Engineer: The target is a probable chorismate pyruvate-lyase from Vibrio.

Target sequence: MDLTISPYLSVLNQINWQDVNSFNFPDLWVKQWLSEQGSLSELMKKHCQALSVTLLRNDWLVDPQMTKDERVLLHNPDRCFLRQVVLSGDASPWVIGHTLIPQATFQSASCDFSTLEDKPIGELVFRMSNVIRDELQVARVTSVQGVFWARRSRLWIGDYPLLVTELFLPDSPVYR

Starting binder: SEAKRRLREFELEYIVARIYLALAGRQGDEEGFNEAVRVAEEIFREYPEEGKPYRAAYEKTKARSYRKLKEAQQ

A model of the two together, with the target as the first chain:
Amino acid sequence: MDLTISPYLSVLNQINWQDVNSFNFPDLWVKQWLSEQGSLSELMKKHCQALSVTLLRNDWLVDPQMTKDERVLLHNPDRCFLRQVVLSGDASPWVIGHTLIPQATFQSASCDFSTLEDKPIGELVFRMSNVIRDELQVARVTSVQGVFWARRSRLWIGDYPLLVTELFLPDSPVYR
Amino acid sequence: SEAKRRLREFELEYIVARIYLALAGRQGDEEGFNEAVRVAEEIFREYPEEGKPYRAAYEKTKARSYRKLKEAQQ
């Protein structure tokens, strides 16, 4: 009853990001998971019978909930929409997803991010033509909550960016 | 709807209990493992219909976490 998700969400604010291309991965398995160029949810589906989504948050940020580097990556947006989820494989929590969507991206996209509810964001975004990924960054995070893998990348829908951050939870296949 | 609301409540509490369960196993924390199990069983009791599809997966994860717990204590 005193168990909450908040400590694991706070890990997201403790990450020292490194470029994926300069990161020293411990093995090819971890590299494969953290370097995935396509949809992470499609990779996850290869390792379970059923992938599910639990929505934690789906709302406009109240200033100032973005870090400086997040604002730089997203070109200093006026407002930003936050979607937080838990992605689970076979009812096992694998990933906390944290997606920042600037207002301009939200308004220009041909999809309605606010109604995605129980679907992985990758199913919406990667179905669009002209989606490009850059700024793929990774980290091995040591915190009071434990040691975790994390990745972050910027996705472009045409000229409009969004930022996807994934924290790998202990039951995730990345930890073998 | 009421059913959707109850399912969401179950899922949020269940997910948290499962995260703590997995961490306790990785860290060799038997007290934390027993607490996470106790909390999970309370959740299943409070949400009997919503929990039914999750019980089998939970039992498999509990067993895996217990194995990791014993490995970490060595």
């Amino acid at each position: 009853m005193d168990l909450t998700i908040s400590p694991y969400l706070s890990v997201l604010n403790q990450i020292n990001w490194q470029d994926v291309n300069s990161f020293n991965f411990p093995d090819l398995w971890v590299k494969q998971w953290l370097s995935e160029q396509g949809s992470l949810s499609e990779l996850m589906k290869k390792h379970c019978q059923a992938l599910s989504v639990t929505l934690l948050r789906n709302d406009w940020l109240v200033d100032p909930q973005m870090t400086k580097d997040e604002r730089v990556l997203l070109h200093n947006p006026d407002r930003c929409f936050l979607r937080q989820v838990v992605l689970s494989g076979d009812a096992s929590p694998w990933v906390i997803g944290h997606t920042l969507i600037p207002q301009a991206t939200f308004q220009s996209a041909s999809c309605d991010f606010s109604t995605l509810e129980d679907k992985p964001i990758g199913e919406l975004v990667f179905r669009m033509s002209n989606v490009i990924r850059d700024e793929l960054q990774v980290a091995r995070v040591t915190s009071v909550q434990g040691v975790f893998w994390a990745r972050r990348s910027r996705l472009w829908i045409g000229d409009y960016p969004l930022l996807v951050t994934e924290l790998f939870l202990p039951d995730s296949p990345v930890y073998r | 709807s009421e059913a959707k609301r109850r399912l969401r409540e179950f899922e949020l509490e269940y997910i948290v209990a499962r995260i703590y369960l997995a961490l306790a196993g990785r860290q060799g924390d038997e007290e934390g493992f027993n607490e996470a199990v106790r909390v999970a069983e309370e959740i299943f009791r409070e949400y009997p219909e919503e929990g039914k599809p999750y019980r089998a997966a939970y039992e498999k994860t509990k067993a895996r976490s217990y194995r990791k717990l014993k490995e970490a204590q060595q």

Analyst: All structures and binding outcomes here are computed predictions, with no experimental measurement behind them.

Engineer: Is Y14I in the binder tolerated without loss of affinity?

Analyst: Yes, predicted affinity is about unchanged. Tyr14, on the binder's first helix, hydrogen-bonds to the backbone of target Ala91, while isoleucine has no hydroxyl and makes no lasting contact. That bond appears dispensable. The starting design remains the incumbent, the best so far, on which the next substitution is made.

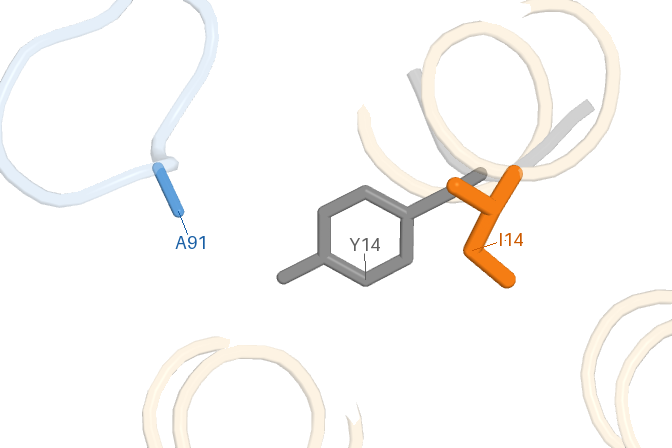
Y14I beside target Ala91, with the old side chain gray, the new one orange and target residues blue. In every panel, a dashed line is a polar contact in that particular model; a bond that most other predictions lack is treated as absent in the text.

Engineer: Does I19T+R26E+Y54W reduce binding?

Analyst: Yes, predicted binding falls sharply, so the incumbent stays. Binder Ile19 normally packs against target Tyr8, Pro93 and Leu169, binder Arg26 hydrogen-bonds to the backbone of target Val147, and binder Tyr54 rests on target Ala91. The variant has no reliable bound structure. A polar group in a hydrophobic patch, a reversed charge and a larger ring could each contribute.

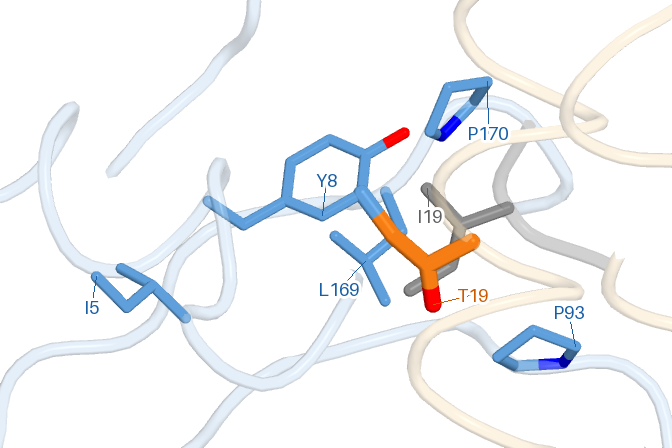
I19T among target Ile5, Tyr8, Pro93, Leu169 and Pro170.

Engineer: Could V16W+A22K+V39L boost binding?

Analyst: No, binding is predicted to drop greatly, and the set is discarded. In the incumbent, binder Val16 lies against target Leu3, Thr4 and Ile5, binder Ala22 against target Pro170, and binder Val39 against target Leu3. All three replacements are larger, so crowding is plausible, but the variant cannot be placed on the target with confidence.

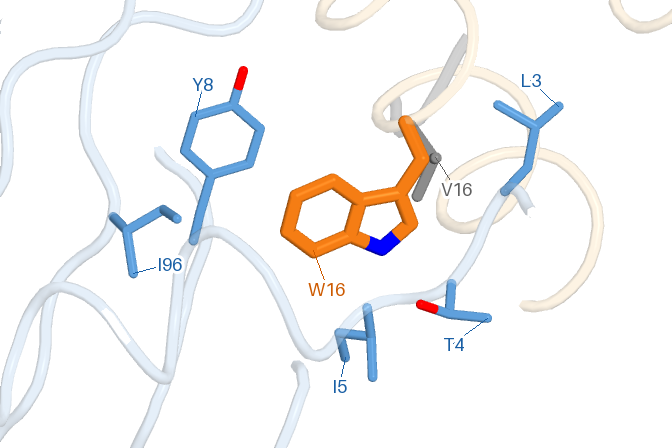
V16W near target Leu3, Thr4, Ile5, Tyr8 and Ile96.

Engineer: Does the L23I design bind more tightly or more loosely than the incumbent?

Analyst: Neither, it is predicted to bind about as well. Either side chain at this first-helix position meets target Tyr8, Phe148 and Pro170, suggesting that the hydrophobic patch accepts both shapes. The binder keeps Leu23.

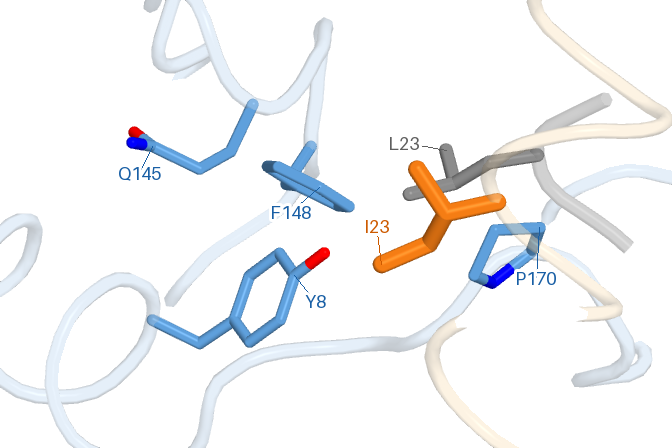
L23I with target Tyr8, Gln145, Phe148 and Pro170.

Engineer: Is R8H predicted to strengthen or weaken binding?

Analyst: It is predicted to strengthen it, and this design becomes the incumbent. Histidine preserves arginine's hydrogen bond to the backbone of target Leu55, while binder Glu11, a turn along the first helix, gains one to target Thr54. The shorter side chain may let the helix settle better against this target strand.

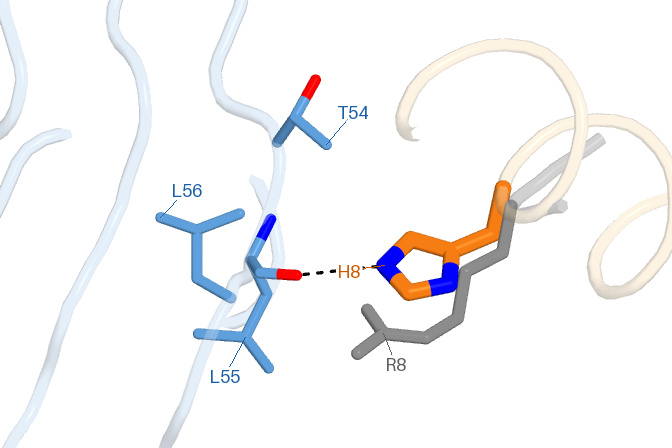
R8H beside target Thr54, Leu55 and Leu56.

Engineer: Is L12A tolerated without loss of affinity?

Analyst: No, predicted affinity is lost, so the binder retains Leu12. Both leucine and alanine only graze target Thr54, Leu55 and Leu56. However, binder His8, Glu11 and Tyr14 all lose their hydrogen bonds to the target, although some other contacts form. Leucine's bulk may help position its neighbors.

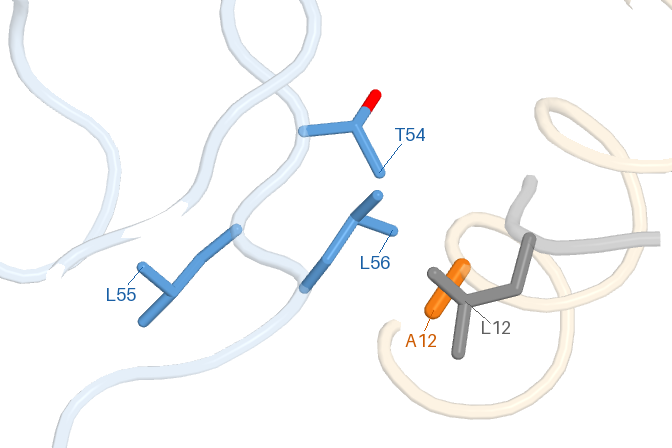
L12A opposite target Thr54, Leu55 and Leu56.

Engineer: Does V16G reduce binding?

Analyst: No, it increases predicted binding and is carried forward. Valine packs against target Leu3, Thr4 and Ile5, which glycine only brushes. In exchange, binder Ala17 forms a backbone-to-backbone hydrogen bond with target Leu3, binder Tyr20 trades target Tyr8 for Met1, and binder Thr61 bonds to target Asp171. Glycine usually costs helix stability, but here it may let the target's N-terminal loop come closer.

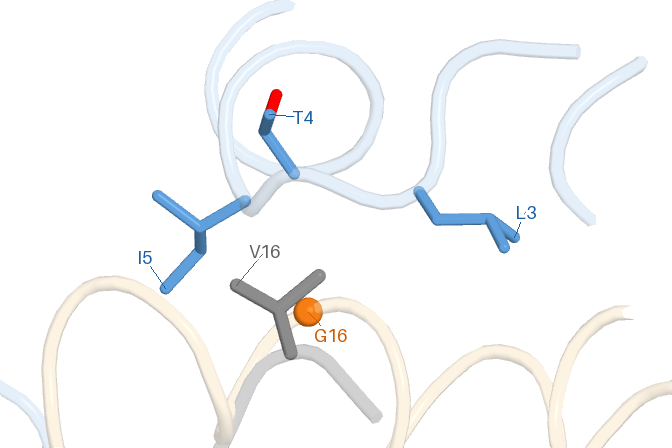
V16G next to target Leu3, Thr4 and Ile5.

Engineer: Could S65L boost binding?

Analyst: No, modelled binding stays level, and the incumbent stands. Ser65, on the binder's third helix, has no persistent target contact, and leucine only just reaches target Asp171. A hydrophobic side chain probably has little to offer that carboxylate.

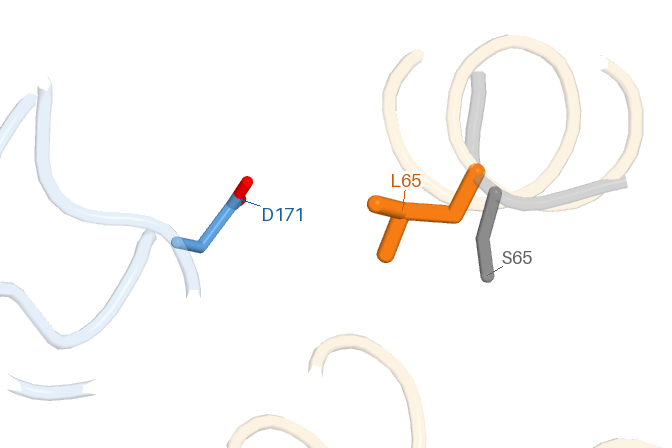
S65L near target Asp171, with the old binder laid onto the new pose.

Engineer: Does the R18M design bind more tightly or more loosely?

Analyst: Neither, predicted binding is similar, so the incumbent is unchanged. Binder Arg18 hydrogen-bonds to target Ala91 and Ser92, packs against Ser92 and Pro93, and forms a salt bridge with target Asp171. Methionine keeps only the Pro93 contact, while binder Tyr14 regains its bond to target Ala91. Arginine's polar contacts may barely repay the cost of shedding water.

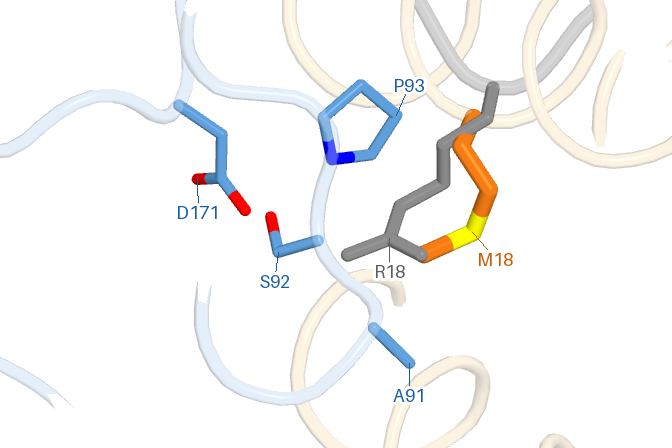
R18M with target Ala91, Ser92, Pro93 and Asp171.

Engineer: Is Y54F predicted to strengthen or weaken binding?

Analyst: Neither, predicted binding stays about the same. Both rings reach from the binder's third helix to rest on target Ala91, so the hydroxyl seems unimportant. The binder keeps Tyr54.

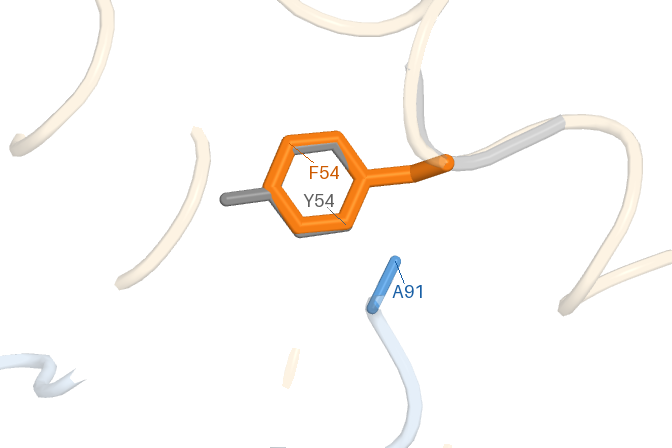
Y54F beside target Ala91.

Engineer: Is E11S tolerated without loss of affinity?

Analyst: No, computed affinity falls, and the substitution is dropped. Binder Glu11 both hydrogen-bonds to and packs against target Thr54, whereas serine hardly reaches it. The bond from binder Thr61 to target Asp171 also disappears. Serine may simply be too short here.

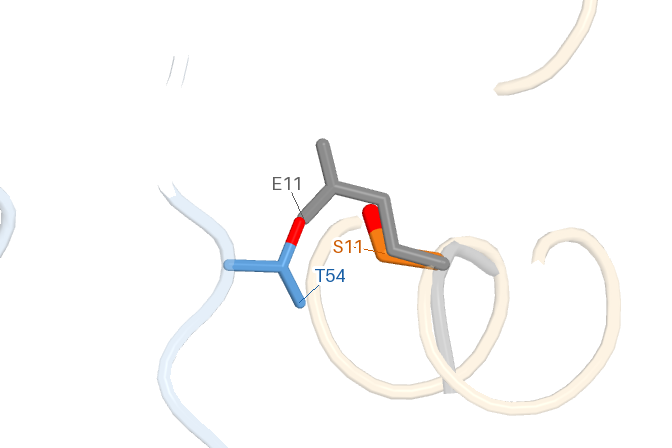
E11S opposite target Thr54.

Engineer: Does E35S reduce binding?

Analyst: No, predicted binding holds. Glu35, on the binder's second helix, leans on target Met1, while serine only skims target Met1 and Leu3. Contact with the very tip of the target chain seems to add little. The incumbent stays.

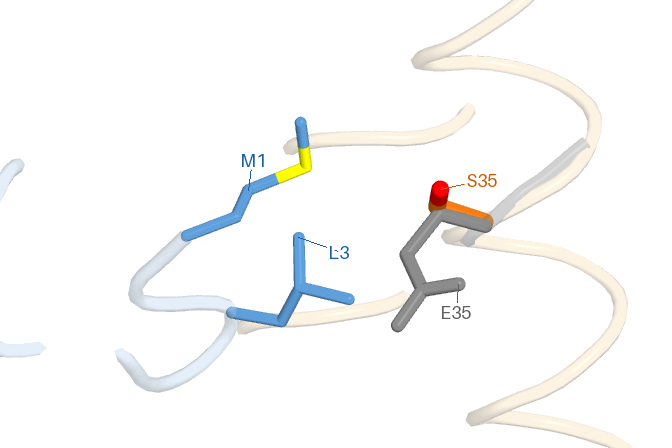
E35S near target Met1 and Leu3.

Engineer: Could A17F boost binding?

Analyst: No, binding is expected to stay level, so the binder keeps Ala17. Phenylalanine loses the backbone hydrogen bond to target Leu3 and touches that residue only lightly. Elsewhere, binder Tyr14 engages target Ala91 and binder Ile15 meets target Ile5, while binder Thr61 releases target Asp171. The gains and losses may cancel.

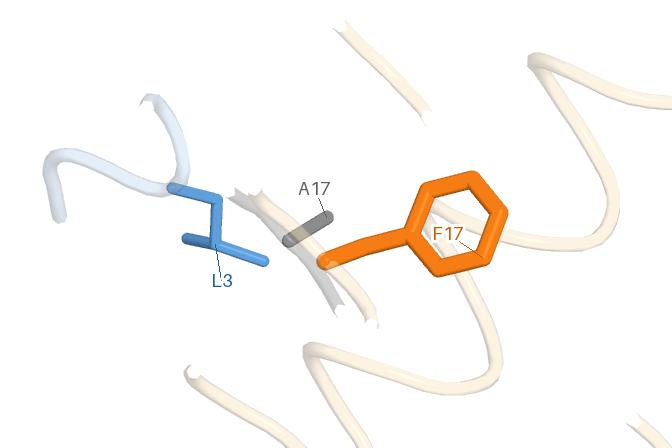
A17F beside target Leu3.

Engineer: Does R18M+V39R+S65L bind more tightly or more loosely than the incumbent?

Analyst: More tightly, by prediction, and it becomes the incumbent. Binder Met18 gives up arginine's polar contacts but stays on target Pro93. Binder Arg39, on the second helix, packs against target Leu3 as valine does. Binder Leu65 grazes target Asp171, which binder Ala22 now contacts too. R18M and S65L are each neutral alone, so the gain could come from V39R or from the combination. The contacts do not settle which.

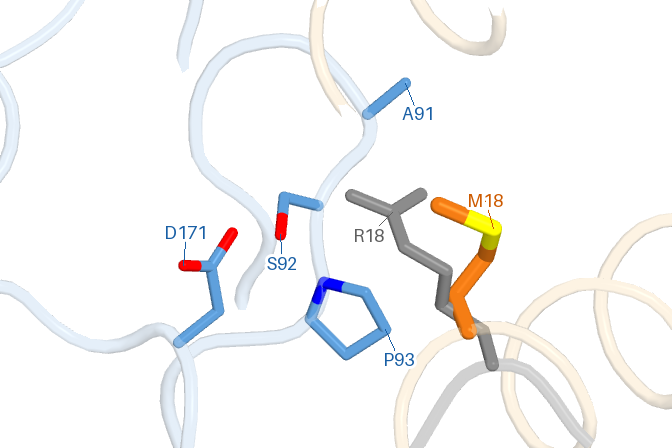
R18M among target Ala91, Ser92, Pro93 and Asp171.

Engineer: Is H8N+E11L+L65A predicted to strengthen or weaken binding?

Analyst: Neither, predicted binding is about the same, and the set is not kept. Binder Asn8 loses the bond to target Leu55, binder Leu11 replaces the bond to target Thr54 with packing, and binder Ala65 falls short of target Asp171. New hydrogen bonds from binder Tyr14 and Lys68 to the backbones of target Ala91 and Arg176, respectively, may compensate.

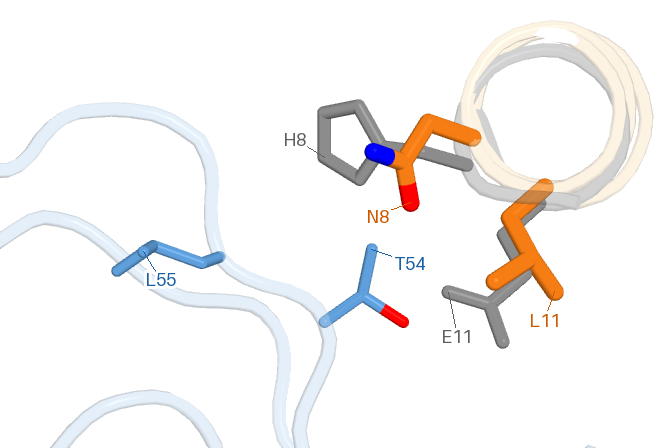
E11L and H8N beside target Thr54 and Leu55.

Engineer: Is E11L+E13K+D29N tolerated without loss of affinity?

Analyst: Yes, predicted affinity is essentially unchanged, leaving the incumbent in place. Binder Leu11 loses the hydrogen bond to target Thr54 and only brushes it. Binder Glu13 and Asp29 have no stable target contacts; the new lysine grazes target Leu3, and the asparagine, in a loop, stays clear. Since leucine at binder position 11 is tolerated in both combinations, size may matter more there than the hydrogen bond.

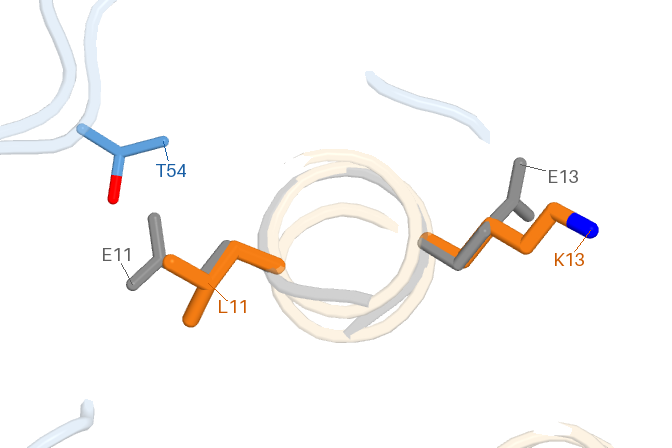
E11L and E13K with target Thr54.

Engineer: Does G16N+M18F+R64K reduce binding?

Analyst: Yes, predicted binding drops, and the incumbent stays. Binder Asn16 presses on target Thr4 and Ile5, which glycine scarcely touches. Binder Phe18 extends methionine's contact with target Pro93 to Ser92 and Asp171, and binder Lys64 preserves the salt bridge to target Asp171. Refilling the space by the N-terminal loop or setting a ring against a carboxylate could be costly, but no substitution is isolated.

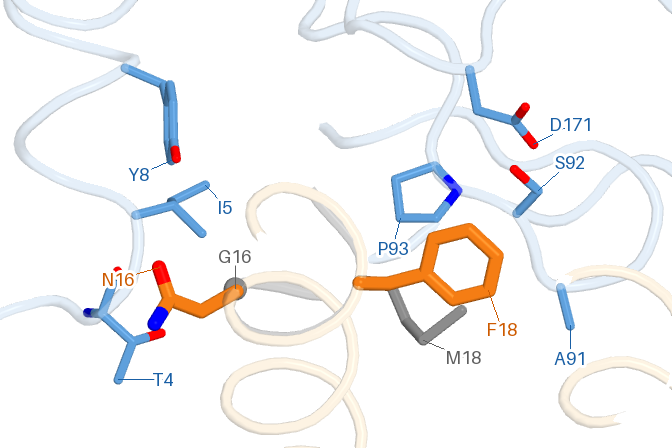
G16N and M18F with target Thr4, Ile5, Ser92, Pro93 and Asp171.

Engineer: Which design ranks best overall?

Analyst: The one carrying R8H+V16G+R18M+V39R+S65L. It is predicted to bind far better than the start, with a confidently modelled interface.

Final binder: SEAKRRLHEFELEYIGAMIYLALAGRQGDEEGFNEAVRRAEEIFREYPEEGKPYRAAYEKTKARLYRKLKEAQQ

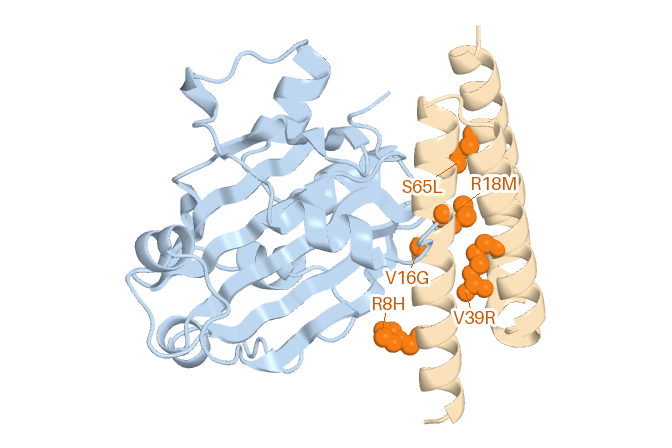
The whole final complex, with the target pale blue, the binder pale orange and side chains that differ from the start as orange spheres.

Engineer: What does this target want from a binder?

Analyst: The predictions favor a first helix with a hydrophobic face. Binder Ile15 covers target Thr54, Val86 and Pro93, and binder Ile19 sits among target Ile5, Tyr8, Pro93, Leu169 and Pro170. Binder Ala22, Leu23 and Arg26 surround target Pro170, with the arginine also bonding to the backbone of target Val147. Isoleucine serves equally at position 23; the others are not varied alone, so their roles are inferred mainly from contacts.

Beside the target's Thr54 strand, the favored binder has histidine at 8, a side chain larger than serine at 11 and leucine at 12. Facing the target's N-terminal loop, it has glycine at 16, with binder Ala17, Tyr20, Glu35 and Arg39 gathered around target Leu3. Binder position 18 accepts methionine or arginine, position 54 accepts tyrosine or phenylalanine, and binder Arg64 pairs with target Asp171.

The predictions disfavor trimming binder position 11 to serine or 12 to alanine. Less certainly, because the evidence comes from combinations, they argue against bulk at 16 or 22, a polar residue at 19 and a negative charge at 26.